Reading the interface of a minibinder for a DUF6884 protein

The starting design is an 82-residue minibinder whose two helices, joined by a loop, lie against a DUF6884 domain-containing protein from Bacillales. Every structure and every effect on binding described here comes from computation, not experiment.

Target sequence: MKRLCIVPCGARKIWDKYPDAGPTRADEAYISPFGKACRRYAARFFDRWVILSAKYGFLLPDDIVPENYDLAFDSKRPGIISTRQLQAQMKAKELDTVSEIVVLGGKKHRRVVTAVFGDGYTYRFPLSDCKGIGYMLQRLNQAVMEGKELDGESARGGFCEPPLGSR

Starting design: NELEKEIEETKKKIIETIAQIKDLKEDREIDEENINDPKDGEGQDPENVISMRKYFKMQIGYKSEWLVELKEKLAKLLKERQ

This is the structural model for those sequences.
């Protein structure tokens, strides 16, 4: 069974802190803490994962983001990638060869992904009932620390203080 | 030598913990910049702002306490090596 994890990029990019960074790998270009936690989770538990960018669409971890940008799926500016463009990328990057899709983004990302991939996939949204991004961060980081994938056990997971030295 | 192995492991954990605290503080700074820019989206909901601040406070606190414990452990191990 083949699985795909789709993670959000986040608003902050490497050029916001390092203006002279130049073209950068997708897995390094996005510096928001939530996006970083999602990428760590995806890399830990999935052989195949991509970043979803409103401008560039599906980015493989080693795809190059050429420059800074300020565009989200709810922006009122031109340049948001279309469903048709995402579907073309899905085929070109062979993302349609999976049976299960795990989405770590919010409602907007979930809507985009389900519209692009359509029927025929098992979708999972393990963060959909979290009360806020800080709670999502804790859940993602705890899963990585424990080596235990989130499996529909949502916001109710029994949070304990992480054991000091567990990492 | 078991003592020397434990000394080296403790030193590595100290270095790693210092790096983790630095990364958490940098992430907190990036998150606070996001709060102050209302165009950046997902971090703007009051629930998200509050929960992110709690997360960083808790994590930095835990790692700082762990760092103190590791330094105390290293001091004891070095004394035992005498």
């Amino acid at each position: 069974m083949k699985r795909l994890c789709i993670v959000p990029c986040g608003a902050r990019k490497i050029w916001d802190k390092y203006p002279d960074a130049g073209p950068t790998r997708a897995d390094e270009a996005y510096i928001s803490p939530f996006g970083k936690a999602c990428r760590r989770y995806a890399a830990r538990f999935f052989d195949r994962w991509v970043i979803l960018s409103a401008k560039y669409g599906f980015l493989l971890p080693d795809d190059i983001v050429p420059e800074n940008y300020d565009l989200a799926f709810d922006s009122k500016r031109p340049g948001i990638i279309s469903t048709r463009q995402l579907q073309a990328q899905m085929k070109a990057k062979e993302l349609d060869t999976v049976s299960e899709i795990v989405v770590l983004g919010g409602k907007k990302h979930r809507r985009v992904v389900t519209a692009v991939f359509g029927d025929g996939y098992t979708y999972r949204f393990p963060l959909s009932d979290c009360k806020g991004i800080g709670y999502m961060l804790q859940r993602l980081n705890q899963a990585v620390m424990e080596g235990k994938e989130l499996d529909g056990e949502s916001a109710r997971g029994g949070f304990c203080e992480p054991p000091l030295g567990s990492r | 030598n078991e003592l020397e192995k434990e000394i080296e492991e403790t030193k590595k954990k100290i270095i790693e913990t210092i790096a983790q605290i630095k990364d958490l503080k940098e992430d907190r700074e990036i998150d606070e910049e996001n709060i102050n820019d209302p165009k950046d989206g997902e971090g703007q909901d009051p629930e998200n702002v509050i929960s992110m601040r709690k997360y960083f406070k808790m994590q930095i606190g835990y790692k700082s306490e762990w760092l103190v414990e590791l330094k105390e452990k290293l001091a004891k191990l070095l004394k035992e090596r005498q």

On the binder's first helix, D27 forms a salt bridge with target K36, and I30 rests against target R12. On its second helix, N48 and S51 hydrogen-bond to the target backbone at I133 and G134, while M52, Y55 and F56 together cover target P33, I133, G134, L137 and Q138. Each design is made from, and compared with, the best one so far, called the reference.

1. Problem: Is the D23E design predicted to bind more tightly or more loosely than the start? Solution: Far more tightly. On the first helix, D23 has no steady partner, whereas E23 forms salt bridges with target K36 and R40 in a shifted pose. Glutamate's extra methylene probably brings the charge within reach. This design becomes the reference.

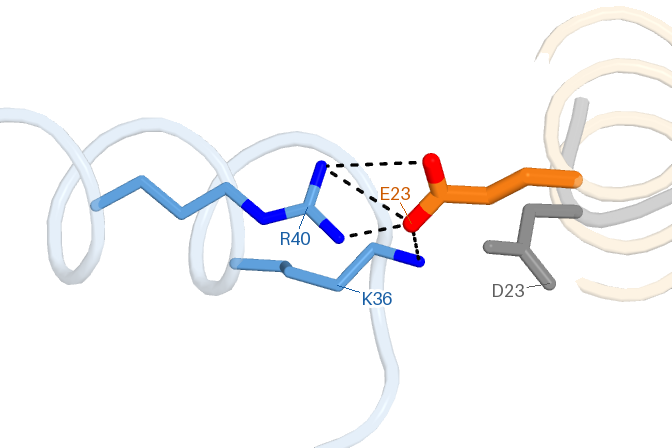
D23E beside target K36 and R40, with the old side chain gray, the new one orange and target residues blue. The close-ups each come from a single predicted structure, whose polar contacts are dashed; the text counts only contacts that most of the models share.

2. Problem: Does D37Y/M52Y strengthen or weaken the modelled complex? Solution: Neither, so the reference stays. Loop residue 37 trades a backbone hydrogen bond to target R12 for packing against target P8, F34 and I133. On the second helix, residue 52 keeps target I133 and L137 but loses P33 and G134. The pose shifts, and gains may offset losses.

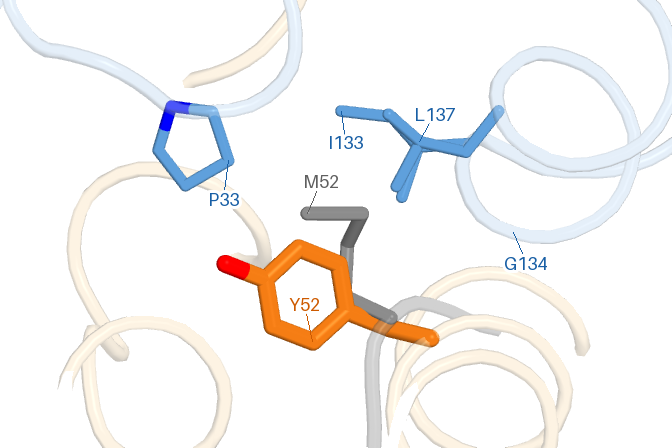
M52Y with target P33, I133, G134 and L137.

3. Problem: Is I30E/S51F expected to leave the target more firmly bound? Solution: No, far less firmly, and no reliable pose emerges. In the reference, I30 touches target R12 and I31, while S51 nestles against target G132, G134 and Y135. Phenylalanine cannot make serine's side-chain hydrogen bond and may crowd that backbone, and glutamate puts a charge in place of nonpolar packing. Either mutation could be responsible.

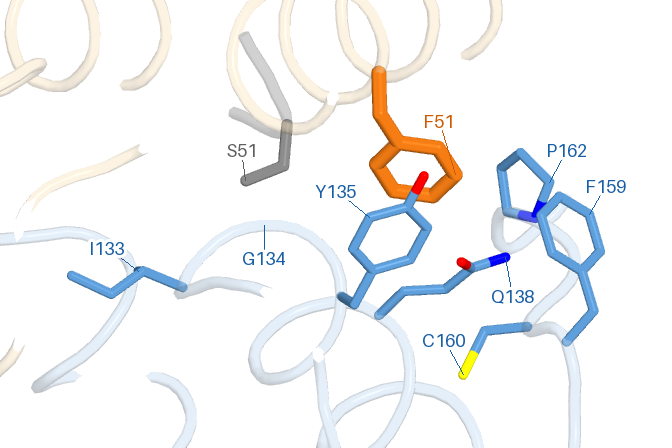
S51F amid target residues including I133, G134, Y135 and Q138.

4. Problem: Does D40A tighten or loosen predicted binding? Solution: It loosens it. Loop residue D40 touches target A72, but A40 has no lasting contact, and the binder adopts a different pose. Alanine may be too small to steady the loop against the target.

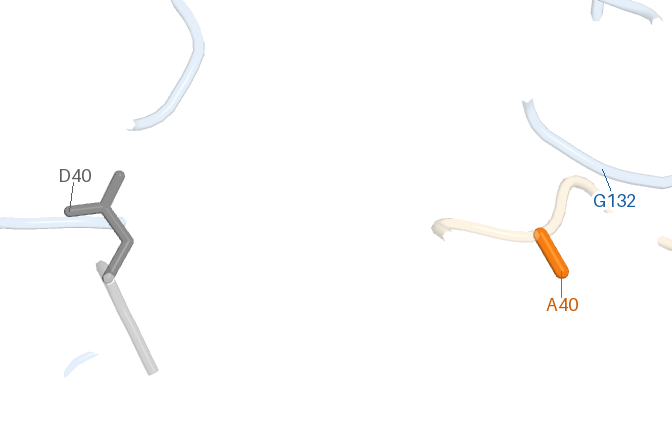
D40A near target G132, with the old binder laid onto the new pose.

5. Problem: Does K39W strengthen or weaken the computed complex? Solution: It weakens it. Loop residue K39 lies against target R12 and D70 and forms a salt bridge with target D16. W39 touches target G132 instead, and the pose shifts. Losing the salt bridge plausibly outweighs any relief from sitting near the like charge of R12.

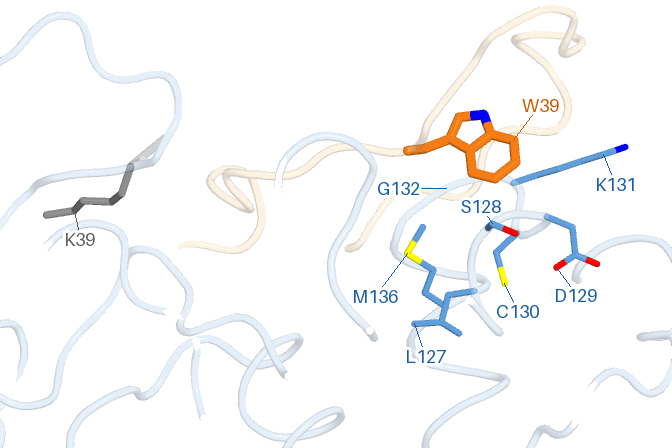
K39W with target L127 through G132 and M136, the old binder overlaid on the new pose.

6. Problem: Should we expect a firmer hold from D40W/Y55W? Solution: No, the predicted hold is far weaker, and the binder cannot be placed with confidence. In the reference, D40 touches target A72, while Y55 lies across target G134, L137, Q138 and F159 and hydrogen-bonds to N141. Tryptophan may fit tyrosine's site poorly, but this pair cannot separate the two mutations.

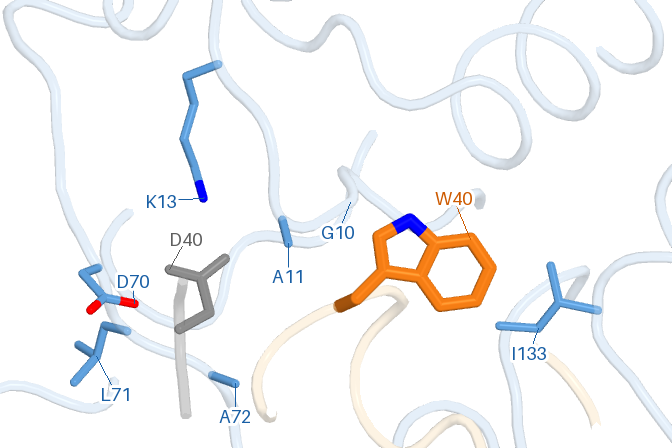
D40W near target A11, D70, A72 and I133, with the variant laid onto the earlier pose.

7. Problem: Is the K13R design predicted to bind more tightly or more loosely? Solution: More loosely. Neither side chain makes steady target contact from this first-helix position. The pose shifts, and binder N34, N48 and S51 lose some packing while I50 gains a hold on target G134. The contacts do not explain why so mild a substitution does this.

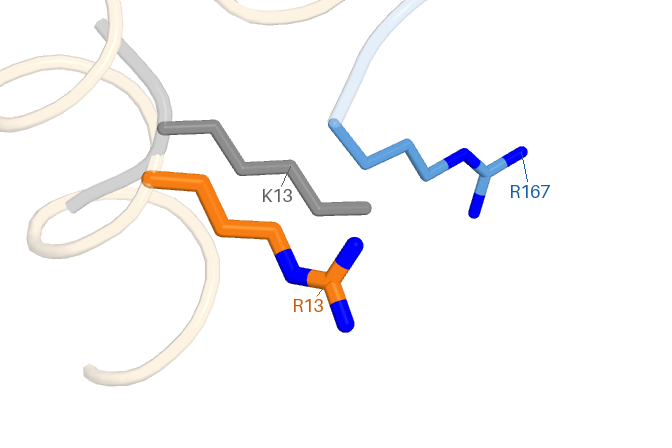
K13R with target R167.

8. Problem: Does E47T strengthen or weaken the modelled complex? Solution: It weakens it. E47, on the second helix, only grazes target K131 and G132, and T47 has no steady partner. In the shifted pose, binder K54 and Y55 leave target F159. A loose attraction between the glutamate and K131 may help orient the helix.

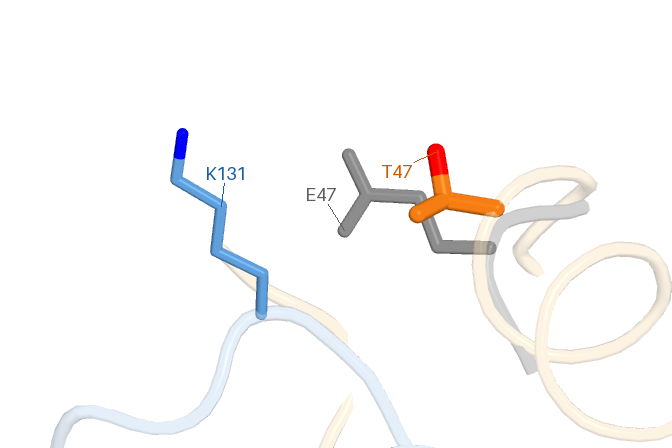
E47T with target K131.

9. Problem: Does D40F leave the target more firmly bound in the prediction? Solution: Yes, more firmly. Where D40 touches target A72, F40 settles against target A11, R12 and D70. The ring probably supplies nonpolar surface that alanine cannot, since merely removing the charge with D40A does not help. D40F joins D23E in the reference.

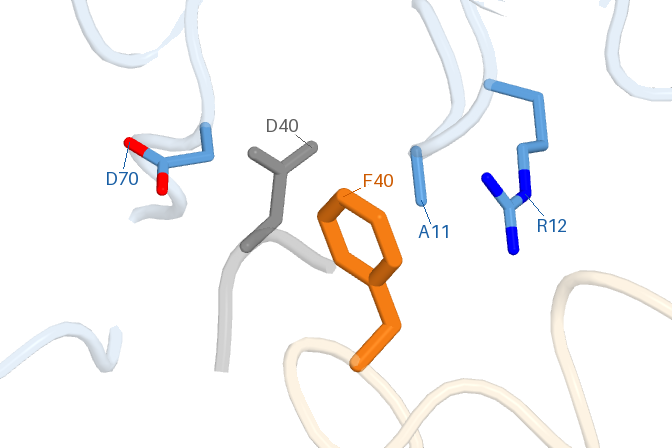
D40F with target A11, R12 and D70, the old binder overlaid on the new pose.

10. Problem: Does Y55E make predicted binding tighter or looser? Solution: Far looser, with no dependable pose. The mutation removes the ring that covers target G134, L137, Q138 and F159, along with tyrosine's hydrogen bond to target N141. A carboxylate is probably costly to bury on this largely nonpolar patch.

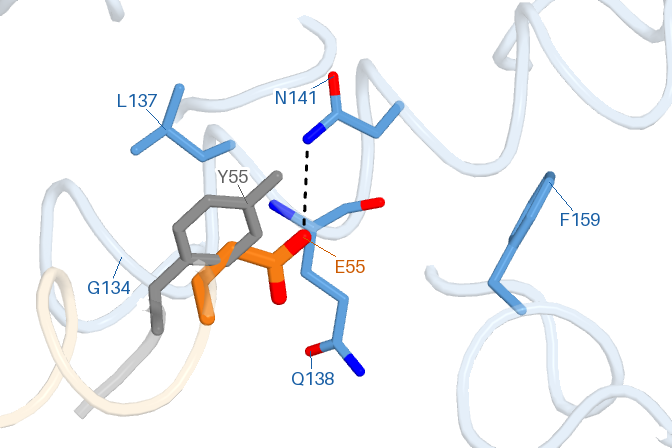
Y55E with target G134, L137, Q138, N141 and F159.

11. Problem: Does M52I/G61R strengthen or weaken the computed complex? Solution: It strengthens it. M52 touches target P33, I133, G134 and L137, whereas I52 keeps only I133, and binder D31 newly meets target P33. Position 61 has no steady contact before or after. Replacing glycine may stabilize the second helix, or isoleucine may fit more neatly, but the contacts do not settle it. Both mutations are carried forward.

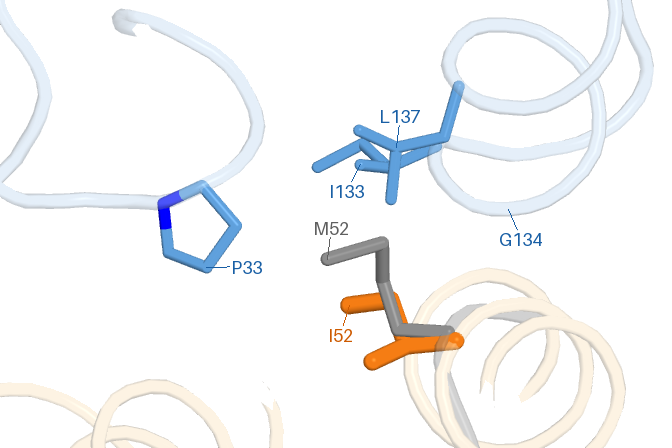
M52I with target P33, I133, G134 and L137.

12. Problem: Is the target expected to be held more firmly with E23A? Solution: No, far less firmly. Alanine gives up the salt bridges to target K36 and R40. Taken with the starting aspartate, this suggests that position 23 needs both negative charge and reach.

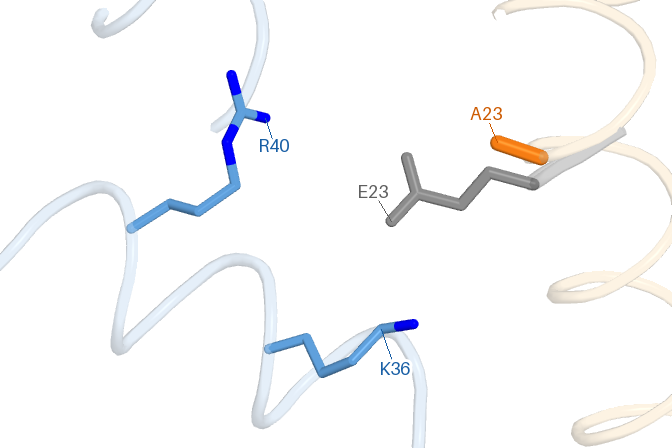
E23A with target K36 and R40.

13. Problem: Is the G43Y design predicted to bind more tightly or more loosely? Solution: More tightly. The loop glycine has no steady partner, but Y43 rests on target A11 and I133. This nonpolar contact apparently outweighs the loss of binder Y55's hydrogen bond to target N141 and binder E69's salt bridge to target R167. G43Y enters the reference.

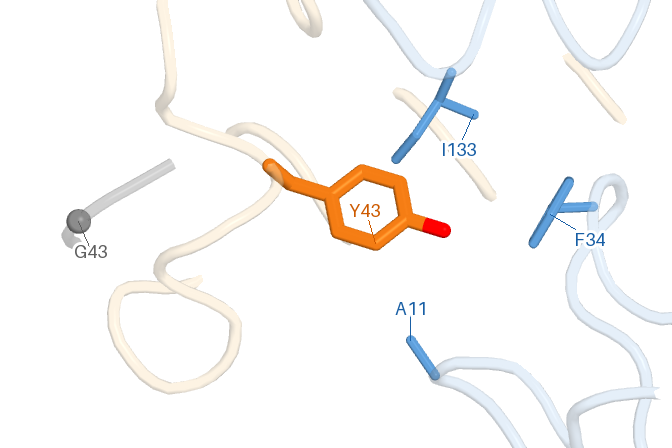
G43Y with target A11, F34 and I133, the old binder overlaid on the new pose.

14. Problem: Does Y55Q strengthen or weaken the modelled complex? Solution: It weakens it. Q55 touches target G134, L137 and Q138 just as Y55 does, so the partners alone do not explain the result. A flat ring probably covers them better than a flexible, polar amide.

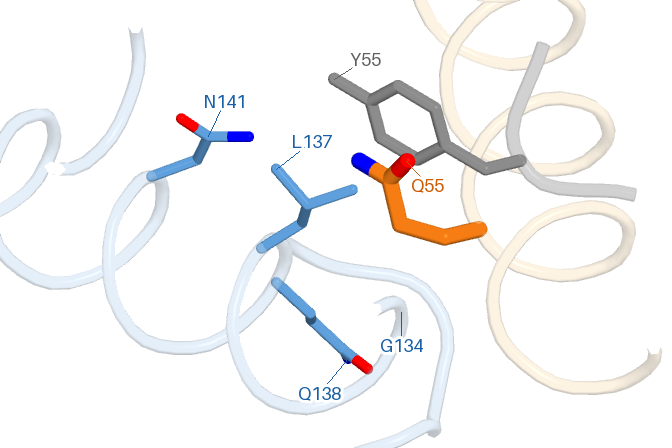
Y55Q with target G134, L137, Q138 and N141.

15. Problem: Does Q59A give a firmer predicted hold? Solution: No, about as firm, and the reference stays. This second-helix position loses its hydrogen bond to target Q138, while binder Y55 regains its own to target N141. The changes may cancel, or each may matter little.

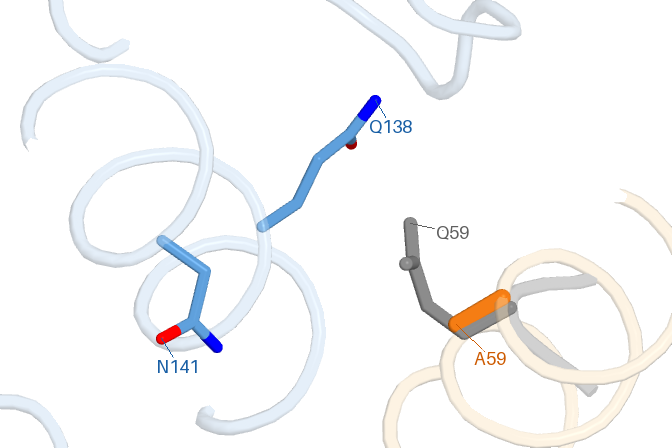
Q59A with target Q138 and N141.

16. Problem: Does N34H tighten or loosen predicted binding? Solution: Neither; it ranks about level, and the reference stays. On the first helix, N34 hydrogen-bonds to target R12, whereas H34 leans on target A11 and R12. The exchange appears roughly even.

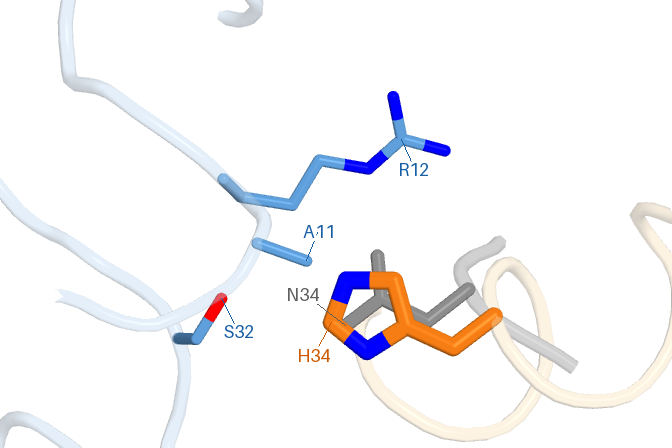
N34H with target A11, R12 and S32.

The best overall is design 13, which carries D23E/D40F/G43Y/M52I/G61R. It ranks far above the start, and its interface is predicted with confidence.

Final design: NELEKEIEETKKKIIETIAQIKELKEDREIDEENINDPKFGEYQDPENVISIRKYFKMQIRYKSEWLVELKEKLAKLLKERQ

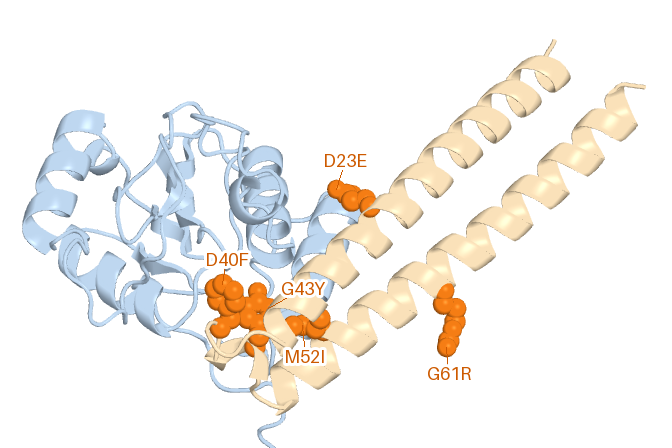
The final complex, with the target pale blue, the binder pale orange and side chains that differ from the start as orange spheres.

Against this target, the predictions favor a long acidic side chain at binder position 23, reaching target K36 and R40, with binder D27 alongside. In the loop they favor aromatic rings at 40 and 43, covering target A11, R12 and I133, and lysine over tryptophan at 39, where it finally pairs with target D70. On the second helix they favor tyrosine at 55, over target G134, L137 and Q138. The best design also keeps the small polar N48 and S51 bonded to the target backbone, and its I52 and R61 are supported only as a pair.

Binder positions 34 and 59 tolerate the substitutions tried. The predictions argue against shortening residue 23, putting alanine at 40, or replacing the ring at 55 with an acid or amide. They also disfavor K13R and E47T, so a position with little direct contact is not necessarily free to change.